# Mutating a minibinder against a putative acetyltransferase

The target is a putative acetyltransferase from Planctomycetes bacterium Pla163.

Target sequence: MHEPSHVIRTVRPATVEDALAICELHVAAWQRAYRGIVPDRVLEALTVESKLEQRRALLAAGERTNLVAERGGAVIGWSAFGPGRDDDAGGAGELYAIYVHPDHWRGGAGRALLVASEAGLAEEGYGRATLWVLRDNVRTRAFYEAGGWRADGTGTEHVFDGAAVPSVRYARTLVSGQGRPSPTDAPSTRP

Starting binder: MIEFFPKMKGGKVKAIDVNDFTVYLFKLEDGSVFFLVEKNFKFVLSKIIKKEEIEEELEKVKKLK

Structure prediction before any mutation:
Amino acid sequence: MHEPSHVIRTVRPATVEDALAICELHVAAWQRAYRGIVPDRVLEALTVESKLEQRRALLAAGERTNLVAERGGAVIGWSAFGPGRDDDAGGAGELYAIYVHPDHWRGGAGRALLVASEAGLAEEGYGRATLWVLRDNVRTRAFYEAGGWRADGTGTEHVFDGAAVPSVRYARTLVSGQGRPSPTDAPSTRP
Amino acid sequence: MIEFFPKMKGGKVKAIDVNDFTVYLFKLEDGSVFFLVEKNFKFVLSKIIKKEEIEEELEKVKKLK
């Protein structure tokens, strides 16, 4: 009789049918979040059209774990994680991406995706995970820090269309049960 | 730091806001539910419950401070 929740978010595995929604929220989130951090020419070159076929192929290949957050039947967020790509990360897992459509910021979808992704990384057998965040993205850095992630002292520059943008790596310890996967099937690729 | 995530099946997680708390529901392999409660990015309560107990447990969360 009493509905306990008025706002329910579901985090679930992505399917290929989610590719369009993922591209839409990804482009929107980049263009809103990275203004003033990533050059405008990079942001303005992003289109859903330019990314959709690659997204479909990546989802169909199944080489990474992808989750989506739903609210009211709409996909409003996305995360991807799997084996770490950095040689110096000691075999850690990696959170490759976490984005929420800007119209849904501050509604808890980002935190729900992060919690689910940490659980997923632990289920895949990782005791530790890393992620990269743009140095000047202070809002997102605060988000990870509130969730228990800490900068690990490693920095680099990520290059976007010839522009070098400083990035920092964060790490977190995860506590997992059993069922550790083999990490041999995910080649390192960067966006 | 997070404590222990029990072994899960499936990858679906529901997140429900209850006052100032967020409750995460993880379905476990045996059909039970890992019930995880968060306030201000800190996990303040966790337990394994039966699926039938979810509503009762959510009502208890409404009464937390």

All structures and outcomes here are computed predictions, untested by experiment.

## Round 1: D17S and K62L

Q: How do D17S and K62L alter the interaction with the target?

A: The predicted interaction is greatly diminished. On the binder's first strand, Asp17 forms a salt bridge with target Arg9. Serine hydrogen-bonds to Arg9 and gains a backbone bond to target Val7, but lacks the charge. Binder position 62, in the helix, has no lasting contact either way, so the lost bridge is the likelier cause.

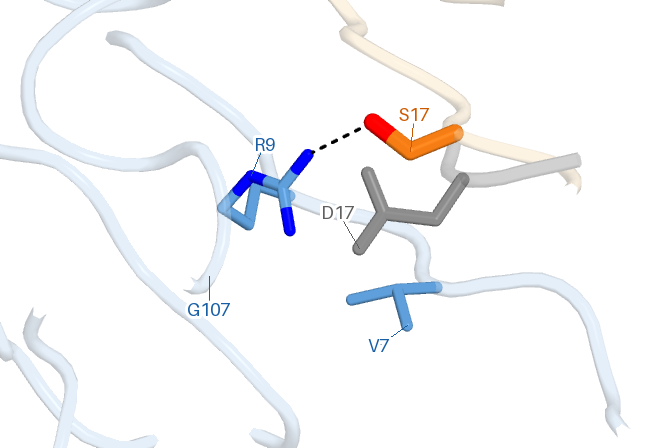
D17S near target Val7 and Arg9, with the old side chain gray, the new one orange and target residues blue. Here and below, any dashes link polar atoms that lie close in one sampled model; the text goes by what most predictions agree on, which may be fewer bonds.

## Round 2: G11L

Q: Does G11L outperform the parent sequence, still the starting binder?

A: Yes, it is predicted to bind better, and it becomes the parent sequence. The binder's loop residue Gly11 only grazes the target. Leucine rests against target Leu67 and Gly120, probably burying nonpolar surface that glycine cannot cover, and the binder repositions.

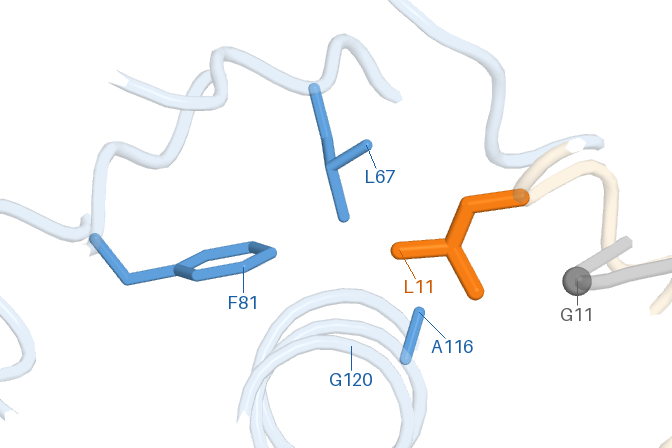
G11L with target Leu67, Phe81, Ala116 and Gly120.

## Round 3: D17N

Q: How would the binder fare with D17N?

A: Likely worse than the parent sequence. Asparagine resembles aspartate but is neutral, and the salt bridge to target Arg9 becomes a hydrogen bond. The binder moves, and its Ala15 stops packing against Arg9. This lone mutation suggests that the negative charge matters.

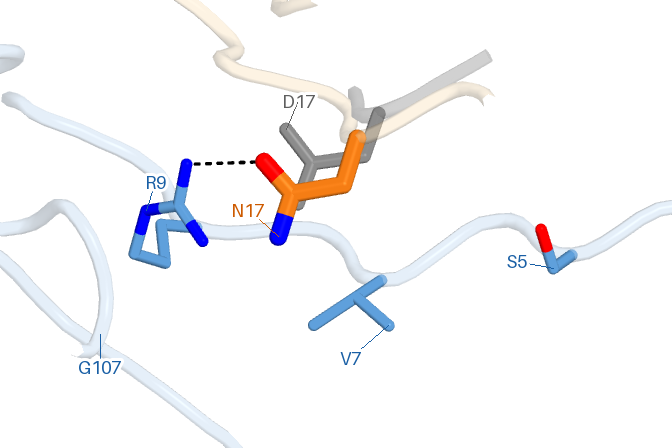
D17N with target Ser5, Val7 and Arg9.

## Round 4: M8T, K12L and L45F

Q: Would you keep or drop M8T, K12L and L45F?

A: Drop them; predicted binding suffers badly. In the binder's loop, Thr8 gives up methionine's contact with target Ala119 and gains a backbone bond to target Glu123. Binder Leu12 takes over its neighbour Val13's backbone pairing with target Val11, suggesting a slipped strand, and binder Leu11 loses its packing. Binder position 45 stays off the interface.

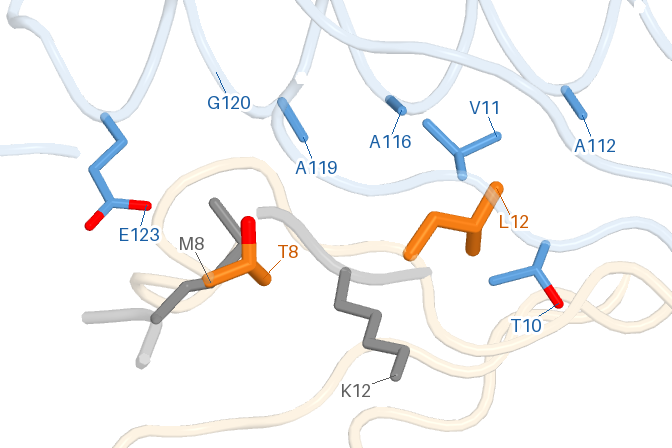
K12L and M8T with target Thr10, Val11, Ala119 and Glu123.

## Round 5: M1K, V13F and I48V

Q: With M1K, V13F and I48V, is binding increased, decreased or unchanged?

A: Sharply decreased, in the prediction. Binder Phe13 keeps valine's backbone bond to target Val11 and adds packing against Val11, Ala112 and Ala116, but the binder shifts, perhaps to accommodate the ring. Binder Lys1 loses methionine's contact with target Ser176, while position 48 remains away from the target. No single mutation can be blamed.

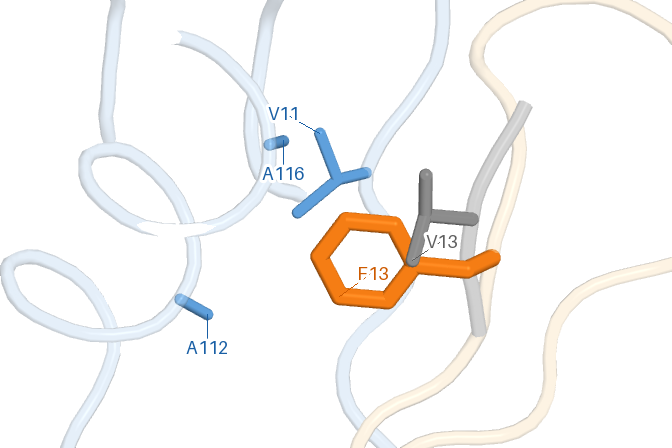
V13F with target Val11, Ala112 and Ala116.

## Round 6: I16L, D17S and F26H

Q: What do I16L, D17S and F26H do to the interaction?

A: They greatly weaken the modelled interaction, leaving no reliable placement. In the parent sequence, Ile16 skims target Val7 and Ile8, Asp17 pairs with target Arg9, and Phe26, on the second strand, covers target Ala119. Losing the charge while making a greasy contact more polar may be too much.

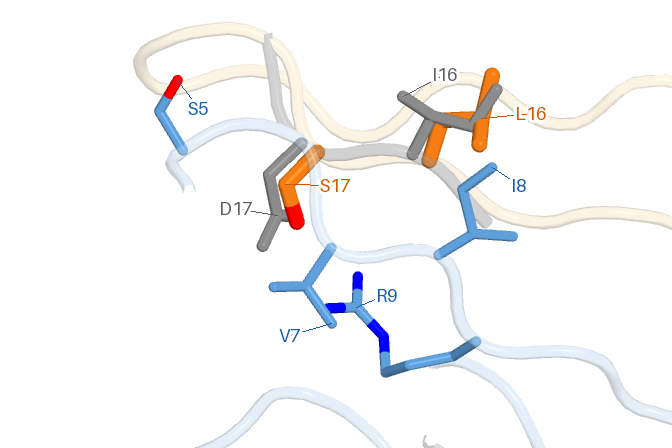
D17S and I16L laid onto the parent sequence's pose, near target Val7, Ile8 and Arg9.

## Round 7: K12I and V18I

Q: Is it correct that K12I with V18I beats the parent sequence?

A: Correct; predicted binding improves, and both are carried forward. Binder Lys12 lies against target Thr10, whereas isoleucine just brushes target Val11 and Pro13. Binder position 18 holds no lasting contact before or after. Binder Met8 regains a backbone bond to target Glu123. Isoleucine's preference for strands may help, but the contacts explain little.

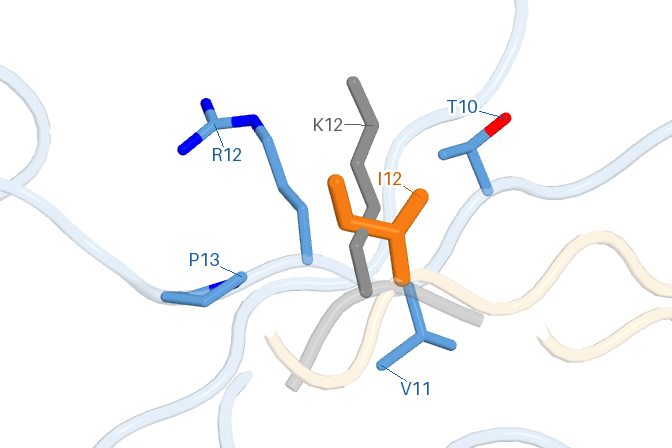
K12I with target Thr10, Val11, Arg12 and Pro13.

## Round 8: F4Y, I16M and E38P

Q: How would a binder carrying F4Y, I16M and E38P compare?

A: Likely far worse, with no dependable docking. In the parent sequence, Phe4 grazes target Arg180, Ile16 contacts target His6, and Glu38 forms a salt bridge with target Arg111. Proline removes that charge and may distort the binder's third strand, though the other mutations could contribute.

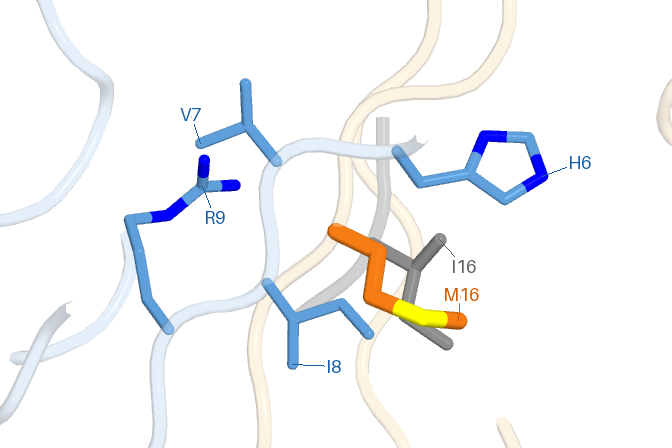
I16M laid onto the parent sequence's pose, near target His6, Val7 and Ile8.

## Round 9: Y24L and E38Q

Q: Should Y24L and E38Q stay or go?

A: They go; expected binding falls steeply, and the placement is uncertain. Tyr24, on the binder's second strand, covers Ala112 and Val115 of a target helix, while binder Glu38 pairs with the adjoining Arg111. Leucine lacks the broad ring and glutamine the charge, so either could be responsible.

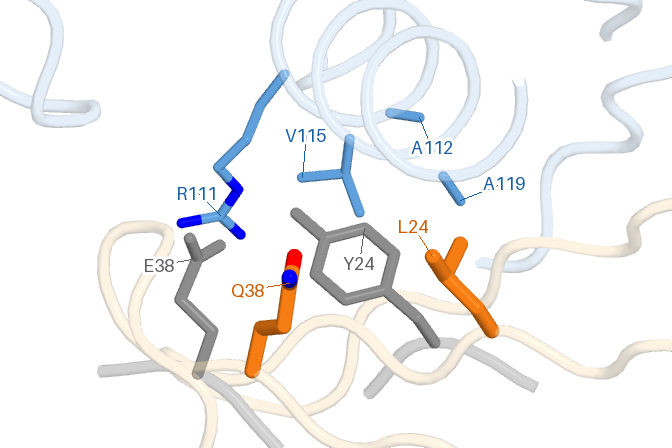
Y24L and E38Q with target Arg111, Ala112 and Val115.

## Round 10: Y24T and E38D

Q: Do Y24T and E38D raise binding, lower it or leave it unchanged?

A: They lower predicted binding greatly. Binder Thr24 hardly reaches target Val115, and binder Asp38, though still negative, loses the bridge to target Arg111. The binder resettles, trading other contacts. Both side chains are shorter, suggesting that reach matters here.

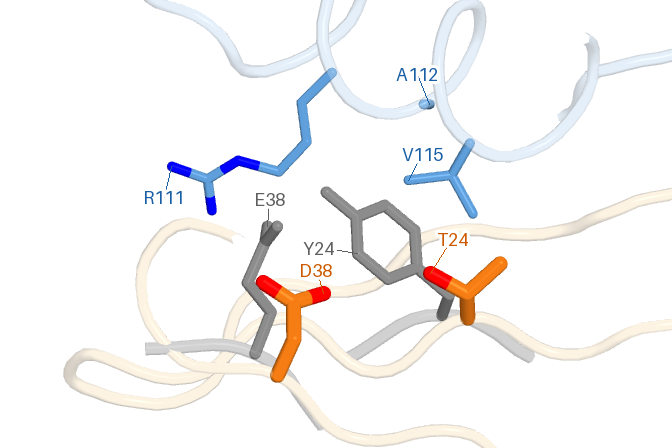
Y24T and E38D with target Arg111, Ala112 and Val115.

## Round 11: M8W, L11G and F43L

Q: How do M8W, L11G and F43L affect the interaction?

A: The computed interaction is much weaker. Binder Trp8 spreads over target Ala116, Ala119 and Gly120 but loses methionine's hold on Glu123. Binder Gly11 undoes round 2, releasing target Leu67 and Gly120. On the binder's fourth strand, Leu43 loses phenylalanine's contact with target Val115. Tryptophan apparently cannot compensate.

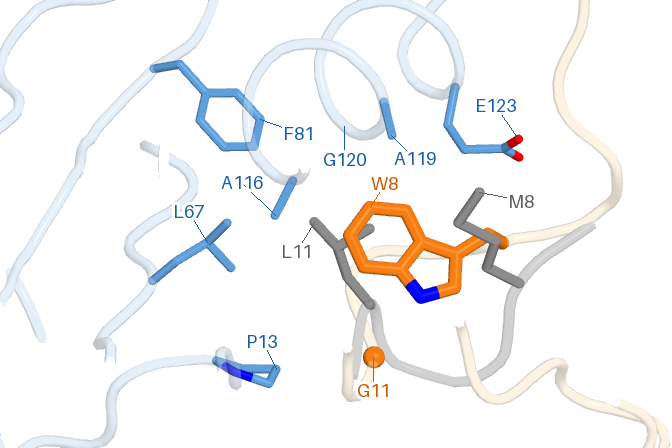
L11G and M8W with target Leu67, Ala119, Gly120 and Glu123.

## Round 12: F5P, S32T and E55D

Q: Do F5P, S32T and E55D outperform the parent sequence?

A: Yes, the prediction is better, and all three are carried forward. Binder Pro5 keeps phenylalanine's contact with target Ala119 but gives up Ala122. Binder Phe4 now meets target Glu118 and Ala122, and binder Glu3 forms a salt bridge with target Arg172. Proline may steady this loop, although the mutations at binder positions 32 and 55, both off the interface, could share the credit.

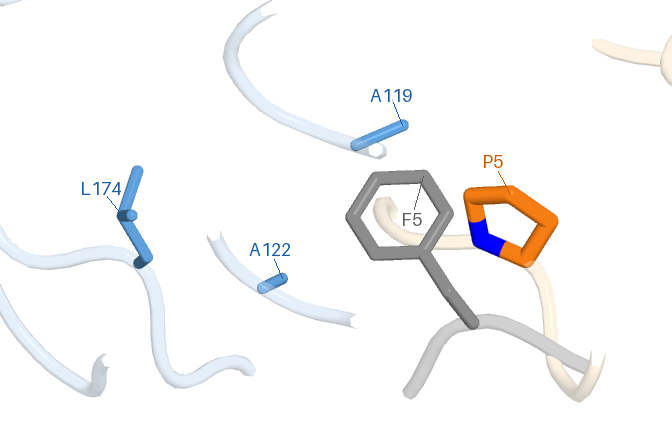
F5P with target Ala119, Ala122 and Leu174.

## Round 13: L11F and F41L

Q: How would the binder do with L11F and F41L?

A: Likely much worse. Binder Phe11 keeps leucine's contacts and adds target Pro13, Thr65 and Phe81, while the binder's loop residue Leu41 keeps target Arg111 but loses Ala146. Binder Glu3 also loses its bridge to target Arg172. Wider contact at one site seems not to offset losses elsewhere.

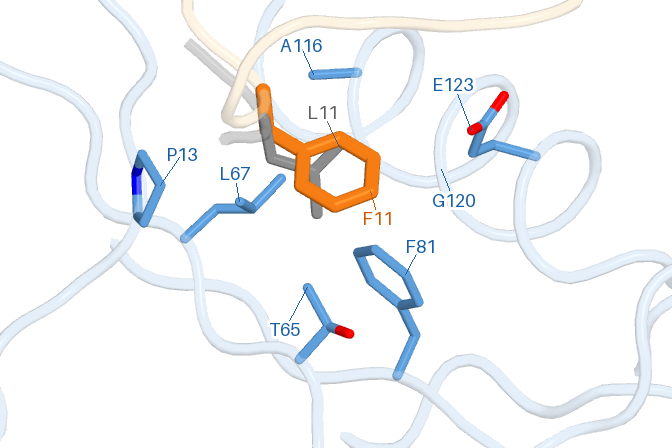
L11F with target Pro13, Thr65, Leu67 and Phe81.

## Round 14: A15P and Y24R

Q: Would you keep A15P and Y24R?

A: No; modelled binding drops severely, and no trustworthy arrangement emerges. Binder Ala15 pairs backbone to backbone with target Arg9, and proline lacks the amide hydrogen that strand pairing uses. Binder Arg24 replaces the ring over target Ala112 and Val115 with a positive charge near target Arg111. Either change could be disruptive.

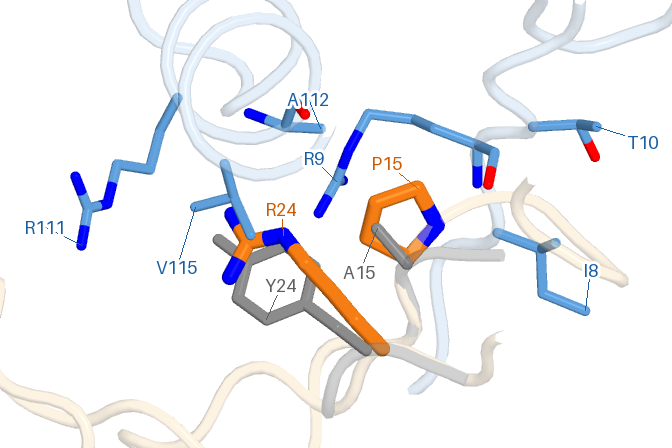
Y24R and A15P laid onto the parent sequence's pose, near target Arg9, Arg111, Ala112 and Val115.

## Round 15: I12L

Q: Does I12L increase binding, decrease it or leave it unchanged?

A: Predicted binding decreases. Both binder side chains only brush the target around Thr10 and Val11, yet binder Glu3 loses its bridge to target Arg172, and binder Pro5 leaves target Ala119. Isoleucine may hold the strand's shape better; local contacts do not explain the difference.

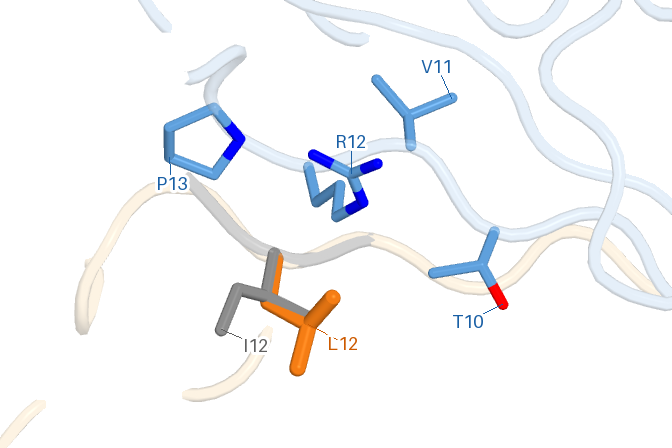
I12L with target Thr10, Val11, Arg12 and Pro13.

## What the target wants from a binder

The best design comes from round 12 and carries F5P, G11L, K12I, V18I, S32T and E55D. It is predicted to bind far better than the start, with a confidently modelled interface.

Final binder: MIEFPPKMKGLIVKAIDINDFTVYLFKLEDGTVFFLVEKNFKFVLSKIIKKEEIDEELEKVKKLK

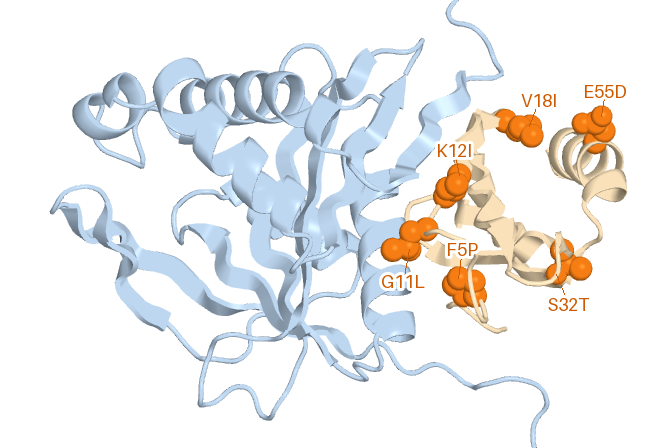
The final complex, with the target pale blue, the binder pale orange and side chains that differ from the start as orange spheres.

The predictions favor a binder strand that pairs through Val13 and Ala15 with the backbone of target Val11 and Arg9, with isoleucine rather than leucine at binder position 12. They also favor acidic side chains facing the target's arginines: Asp17 at Arg9, Glu38 at Arg111 and Glu3 at Arg172.

Nonpolar packing carries the rest. Binder Leu11 meets target Leu67 and Gly120, while binder Phe4, Pro5, Met8 and Phe26 surround target Ala119. The rings of binder Tyr24, Phe41 and Phe43 cover the same target helix from Arg111 to Val115.

The predictions argue against neutralizing binder Asp17. Less certainly, since these mutations come in groups, they disfavor shortening or neutralizing Glu38, replacing the rings at 24, 26, 41 and 43, putting proline in the binder's strands, and adding bulky aromatics at 8, 11 or 13.